# Fitting a nanobody to a charged surface on a DUF2513 protein

Charged and polar side chains are already well served by water, so a binder has to repay every one it buries. That was the problem posed by this site on a DUF2513 domain-containing protein from Lactobacillaceae, where helices bearing both acids and bases adjoin a polar loop.

Target: MYLNQDCVRDCLKFIESDLAFGHFLHLSDFLESDNLNGYSEQDIKYTLMKLSETNFLHSTPTIIENNLIAFSTGMLTWNGHKFLDTIRDPEVWSKTKKVTNHLESVSISLLSEIGSKVITNMIDKNL

Starting nanobody: EVQLVESGGGVVQPGGSLRLSCVASRITFSFYRMAWYRQTPGNQRDWLATIDDDGSTNYADSVKGRFTVSRDNAKNTVYLQMNSLRPEDTALYYCRDIEDSYWGQGTLVTVSS

Computed backbone of the complex, before any changes:
Amino acid sequence: MYLNQDCVRDCLKFIESDLAFGHFLHLSDFLESDNLNGYSEQDIKYTLMKLSETNFLHSTPTIIENNLIAFSTGMLTWNGHKFLDTIRDPEVWSKTKKVTNHLESVSISLLSEIGSKVITNMIDKNL
Amino acid sequence: EVQLVESGGGVVQPGGSLRLSCVASRITFSFYRMAWYRQTPGNQRDWLATIDDDGSTNYADSVKGRFTVSRDNAKNTVYLQMNSLRPEDTALYYCRDIEDSYWGQGTLVTVSS
Repeated sequence: MYLNQDCVRDCLKFIESDLAFGHFLHLSDFLESDNLNGYSEQDIKYTLMKLSETNFLHSTPTIIENNLIAFSTGMLTWNGHKFLDTIRDPEVWSKTKKVTNHLESVSISLLSEIGSKVITNMIDKNL
Repeated sequence: EVQLVESGGGVVQPGGSLRLSCVASRITFSFYRMAWYRQTPGNQRDWLATIDDDGSTNYADSVKGRFTVSRDNAKNTVYLQMNSLRPEDTALYYCRDIEDSYWGQGTLVTVSS
């Protein structure tokens, strides 16, 4: 399965916007979210499994037979916020995707670097 | 913030067609992802279709093959072409700005003979 980069960003945005302080989000919250309607259950589950491997959130996946059967997450970590901050803006994200669209493979860390350069270019044009 | 205005709703016979429009104001539309939903009384809103910033589309199984979403970035408008309409398509239809979670007021579609 390919990692859907839009789904990664949308999952992080959903956590940021909908997780109340001192609470958790669970797998059902992601599967039932209006913010994630356009993704298959498989895309959402795969994205959450990969996010659980990052330092972007403190999450607890339950994986049985290579399937995500349960998931919980707390708030974004500092690194999760830092990553999302570079790609949250729709103009930044649209431009970042256009730059990376012709590349066969782009890591999450490279997406963040490209997003930061897009932001810098936008700031320079408005100075 | 964004204002979304849906239009094009009306009464149509089964098997008929309608085209809904949603005009977005106060945003640069070309960077935004948009979606269509519908709602019947007493029920939650159902997702129908999404159109991404690059024009890529995705559809709910219930409308796939009958409904087509499109966009005109120069007019800040997203469209929903509805073909082969059925009585169960009767609902209030909403467009949505997914990026900022804004909703329009809706436009009513009634499919009846």

All structures, and all gains, losses and ties, were computed rather than measured. Numbering runs sequentially along each chain, with no antibody scheme. Every swap was made in the binder, on the running best.

## 1. R33K

The binder's Arg33, in CDR1, formed a salt bridge with target Asp10 and a hydrogen bond with Tyr39, close to the like charges of Arg9 and Lys13. R33K seemed, in the prediction, very unfavorable to binding. No reliable pose emerged. Lysine kept the charge, so arginine's reach and forked hydrogen-bonding group probably mattered.

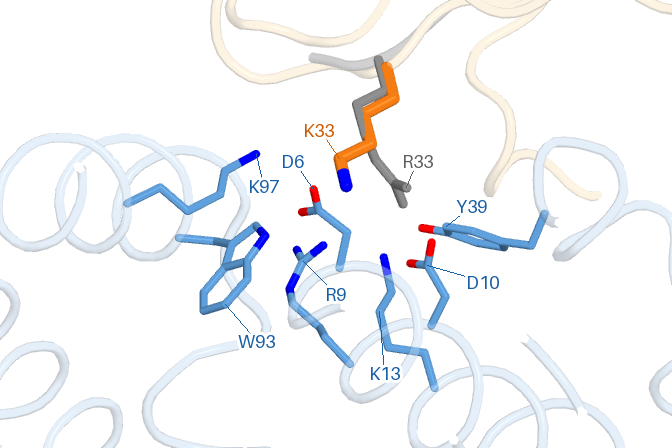
R33K laid onto the earlier pose near Asp10 and Tyr39, with the old side chain gray, the new one orange and target residues blue. Throughout, dashed lines are the polar contacts of just the one model drawn; the text goes by what most predictions agree on, which may be fewer bonds.

## 2. F31Y

Phe31, in CDR1, lay against target Pro90, Glu91, Ser94 and Lys95. Predicted affinity following F31Y was maintained. Tyrosine covered the same helical patch, its hydroxyl apparently adding little.

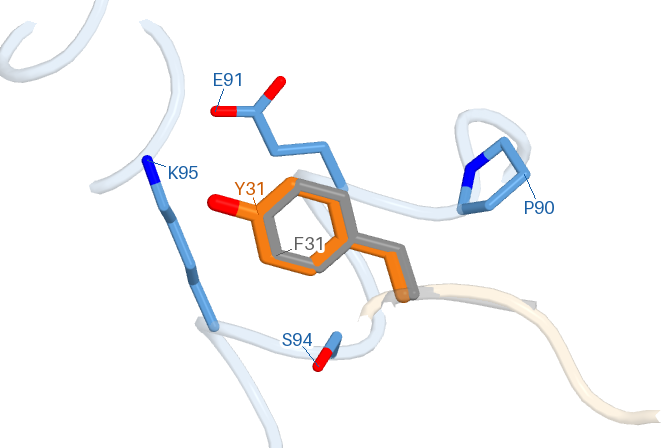
F31Y beside Pro90, Glu91, Ser94 and Lys95.

## 3. Y32N

Tyr32, also in CDR1, rested on target Pro90. Due to Y32N, the modelled interaction was severely undermined. The mutant could not be placed with confidence, perhaps because a small amide replaces a ring poorly against proline.

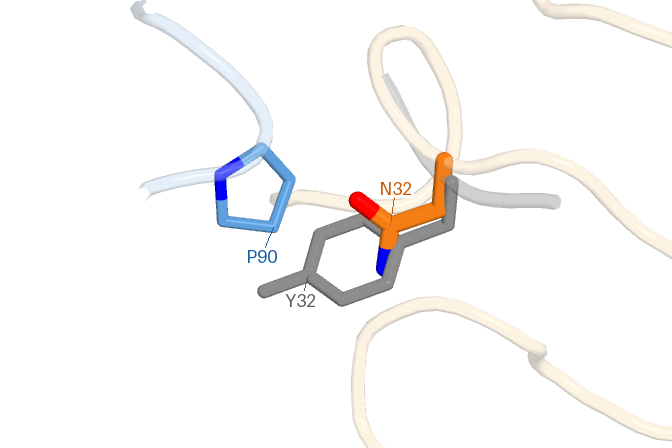
Y32N beside Pro90.

## 4. R33G, D53G and E99L

Arg33 paired with target Asp10, while Asp53 in CDR2 engaged Ser94 and Lys97, and Glu99 in CDR3 met Arg9, Lys13 and Pro90. Together, R33G, D53G and E99L were predicted to be very unfavorable. There was no dependable pose. Losing the salt bridges was a plausible cause, though no single swap could be blamed.

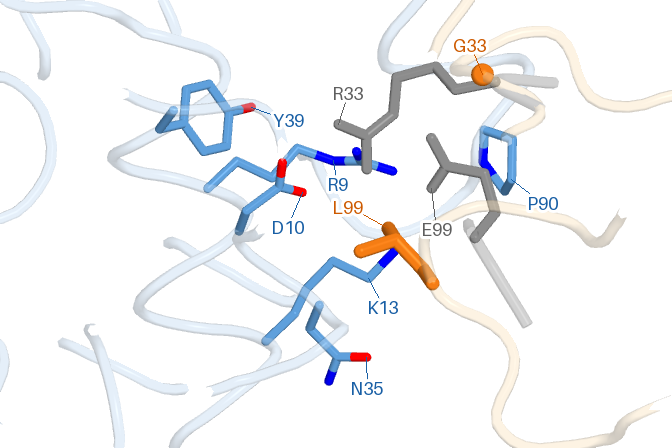
E99L and R33G laid onto the earlier pose near Arg9, Asp10 and Lys13.

## 5. F31Y, R96T and I98L

Phe31 covered the target's Pro90 patch. In CDR3, Arg96 hydrogen-bonded to the target's Asp34 backbone and Asn35, while Ile98 had no stable partner. Following F31Y, R96T and I98L, predicted affinity decreased. Tyr31 kept the patch, Thr96 lost hold of the loop, and Leu98 grazed Lys13. Since F31Y alone had been neutral, suspicion fell on the CDR3 swaps, especially the lost arginine.

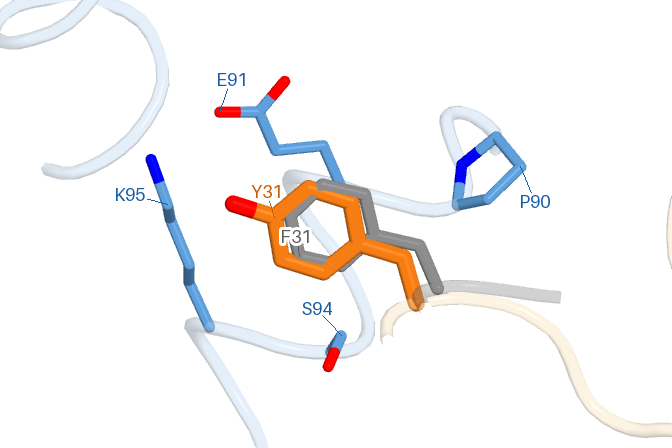
F31Y beside Pro90, Glu91, Ser94 and Lys95.

## 6. D52W

Asp52, in CDR2, sat near another acid, target Asp6. D52W reinforced the modelled interaction, and this mutant became the running best. Trp52 packed against Asp6, Gly38 and Tyr39 and hydrogen-bonded to Tyr39. It likely both relieved repulsion and buried more surface, although binder Asp53 now lay near Asp6.

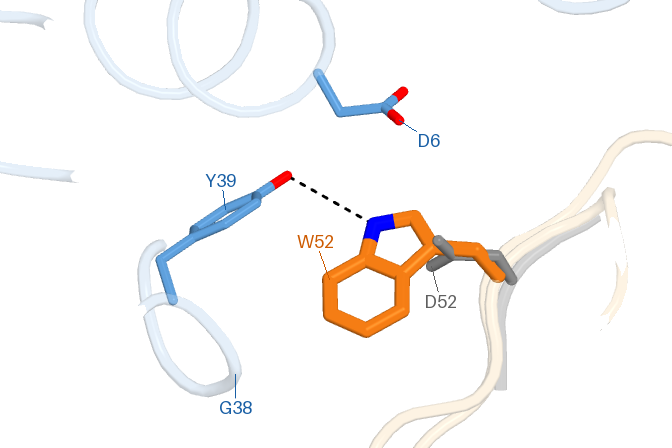
D52W among Asp6, Gly38 and Tyr39.

## 7. T50H

Thr50, in CDR2, only brushed target Asn37 and Gly38. T50H seemed inconsequential for predicted binding. Histidine settled against Gly38, apparently gaining too little to matter, and threonine stayed.

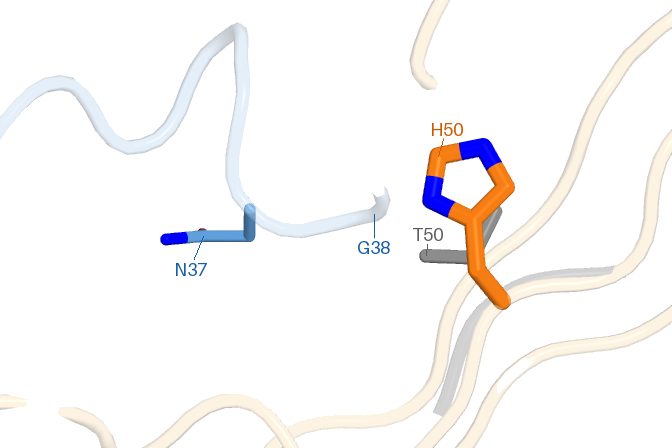
T50H beside Asn37 and Gly38.

## 8. F31L

Phe31 still spanned target Pro90, Glu91, Ser94 and Lys95. Computed affinity decreased following F31L. Leucine reached only Pro90 and Glu91, while binder Tyr32 left Pro90 and Asp53 lost its bond to Ser94. The branched side chain may have unsettled its neighbors.

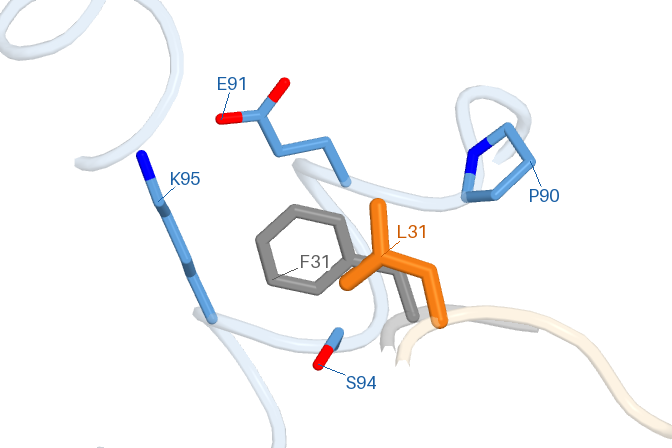
F31L beside Pro90, Glu91, Ser94 and Lys95.

## 9. F31S, D100Y and S101H

Phe31 lay on the same patch, whereas Asp100 and Ser101, in CDR3, had no lasting target contacts. Due to F31S, D100Y and S101H, the predicted interaction was reinforced, and all were carried forward. Ser31 made no stable contact, Tyr100 packed on target Pro90, and His101 skimmed Asn35. Binder Ser30 also reached Pro90, Tyr32 shifted to Asp6, and Arg33 lost its bond to Tyr39. The new ring may have compensated for the old one, but the swaps' contributions were not separated.

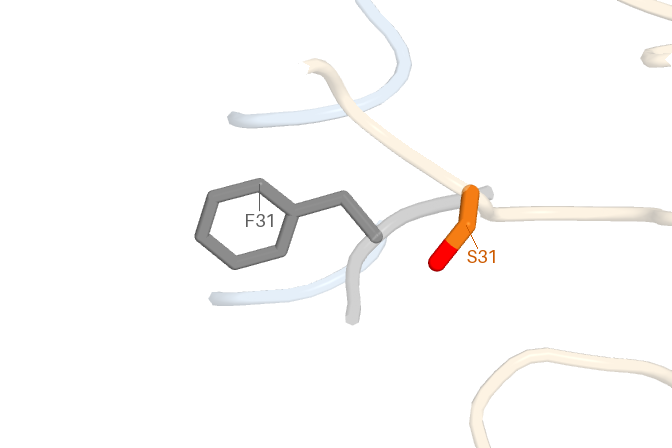
F31S, with the old binder laid onto the new pose and no target residue near enough to draw.

## 10. R33Y

Arg33 now bonded to the target's Asn35 backbone as well as pairing with Asp10. R33Y appeared very unfavorable to modelled binding. Again, no trustworthy pose was found. With tyrosine and lysine both faring badly, the position seemed to need arginine's charge and shape together.

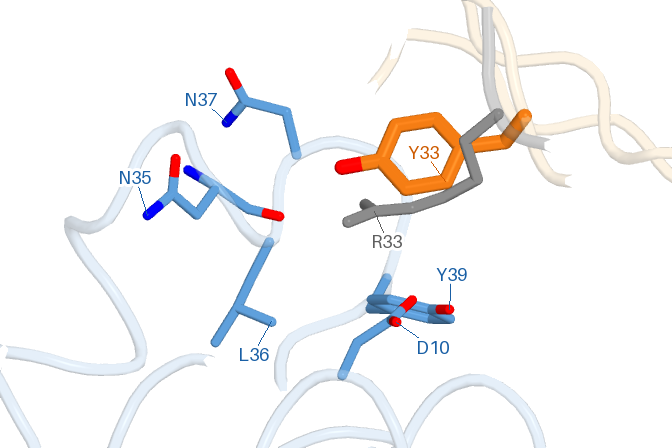
R33Y laid onto the earlier pose near Asp10, Asn35 and Tyr39.

## 11. I98M

Ile98 had come to rest against target Asn35. Following I98M, predicted affinity increased, giving a new running best. Methionine also packed on Asn35, binder Ser31 and Tyr32 met Pro90, and framework Tyr37 bonded to the Asp34 backbone. Ser30 left Pro90, and Tyr32 left Asp6. The flexible, unbranched chain may have let the interface seat better.

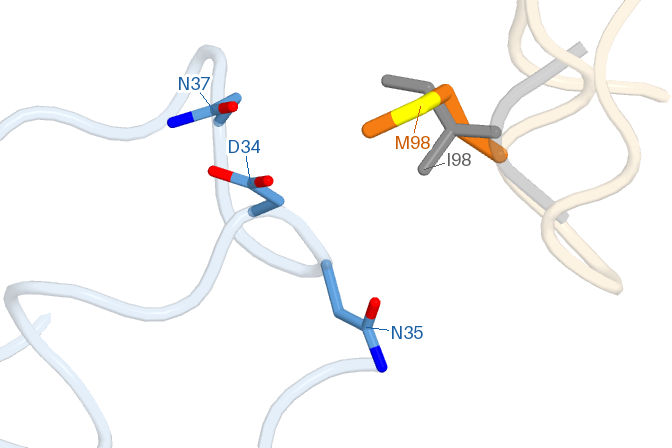
I98M beside Asp34, Asn35 and Asn37.

## 12. T28D, Y32H and H101Q

Thr28, in CDR1, hydrogen-bonded to target Glu91, Tyr32 touched Pro90, and His101 touched Asn35. T28D, Y32H and H101Q left the modelled interaction undisturbed and were not kept. Each new residue packed on the same partner, although Asp28 traded a hydrogen bond for like-charge proximity. Unlike asparagine, histidine preserved a ring at position 32, which perhaps sufficed.

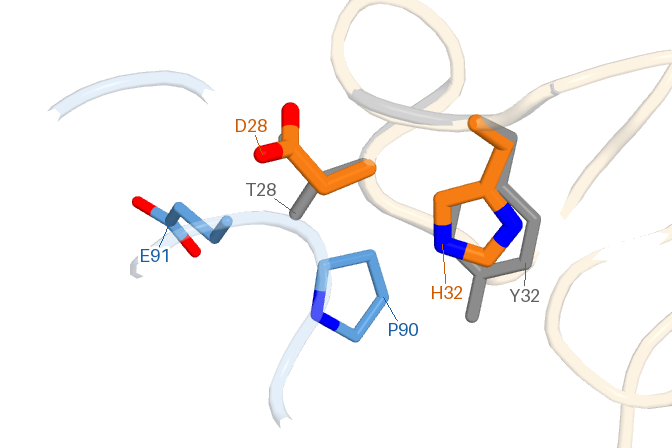
T28D and Y32H beside Glu91 and Pro90.

## 13. M98S

Met98 leaned on target Asn35. M98S seemed unfavorable to predicted binding. Serine held no contact, and binder Tyr37 and Thr50 lost, respectively, packing and a backbone hydrogen bond with target Asn37. It was probably too short to support this loop.

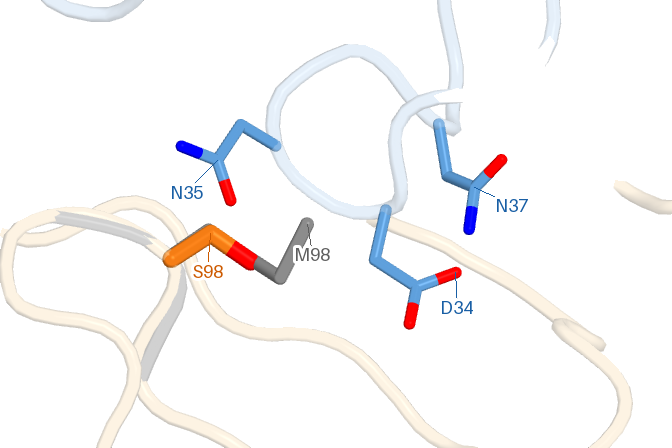
M98S near Asp34, Asn35 and Asn37.

## 14. H101N

His101 packed against target Asn35. Computed affinity following H101N was maintained, and histidine stayed. Asparagine scarcely reached Asn35, suggesting that this contact contributed little.

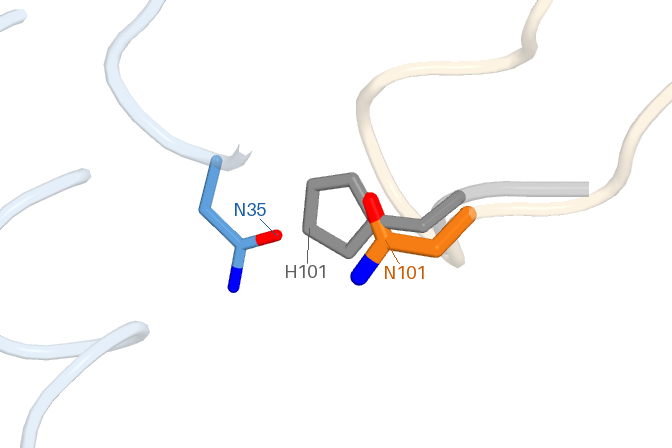
H101N near Asn35.

## 15. H101S

His101, still against target Asn35, was next returned to serine. H101S left the predicted interaction undisturbed and was not adopted. Serine made only glancing contact, so the gain in mutant 9 probably owed more to its other swaps.

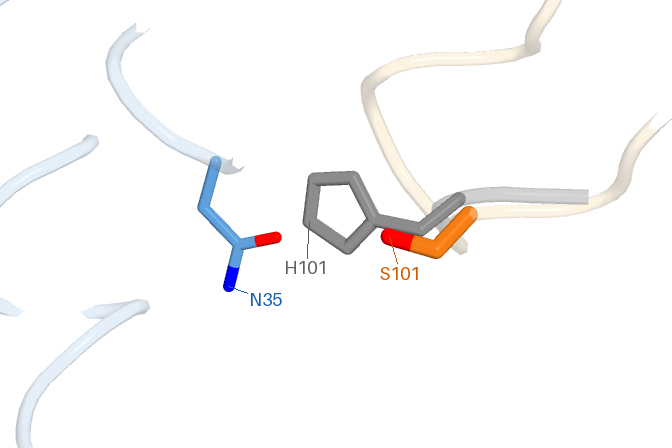
H101S near Asn35.

## 16. W52D

Trp52 lay against target Asp6, Gly38 and Tyr39, hydrogen-bonding to the last. Reverting it with W52D was predicted to be very unfavorable. Aspartate lost those contacts and again faced Asp6's charge. Binder Arg33 shifted from Asn35 toward Tyr39, Arg9 and Lys13, and Thr50 lost its bond to Asn37. Tryptophan thus seemed to organize its surroundings too.

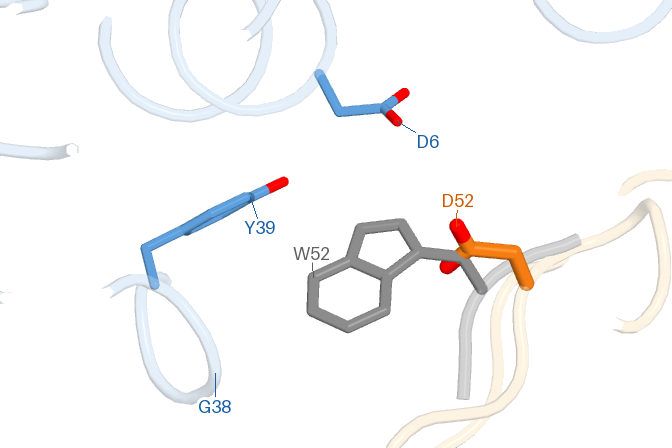
W52D among Asp6, Gly38 and Tyr39.

## What the predictions favored

The overall best was mutant 11, carrying F31S, D52W, I98M, D100Y and S101H. It had a confidently modelled interface and was predicted to bind far better than the starting nanobody.

Final nanobody: EVQLVESGGGVVQPGGSLRLSCVASRITFSSYRMAWYRQTPGNQRDWLATIWDDGSTNYADSVKGRFTVSRDNAKNTVYLQMNSLRPEDTALYYCRDMEYHYWGQGTLVTVSS

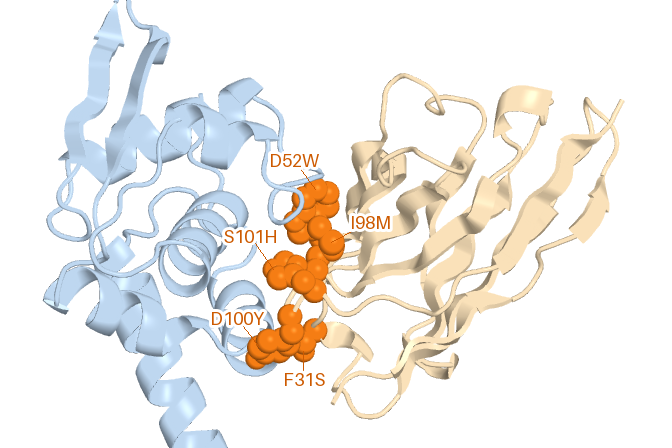
The final complex, with the target pale blue, the binder pale orange and side chains changed from the start as orange spheres.

The predictions favored Arg33 opposite target Asp10, Trp52 over Asp6, Gly38 and Tyr39, and a long, flexible Met98 against Asn35. Around target Pro90 they favored rings, at binder position 32 and at either 31 or, tentatively, 100. Position 101 accepted varied polar side chains.

The final model also kept binder Asp53 paired with Lys97, Glu99 with Arg9 and Lys13, and Arg96 bonded to Asp34 and Asn35, though these were changed only in combination. Framework Tyr37 and Trp47, both untested, lay against the target's Asn37 loop.

The predictions argued against replacing Arg33, even with lysine, and against an acid at 52, asparagine at 32, serine at 98, or leucine in place of Phe31.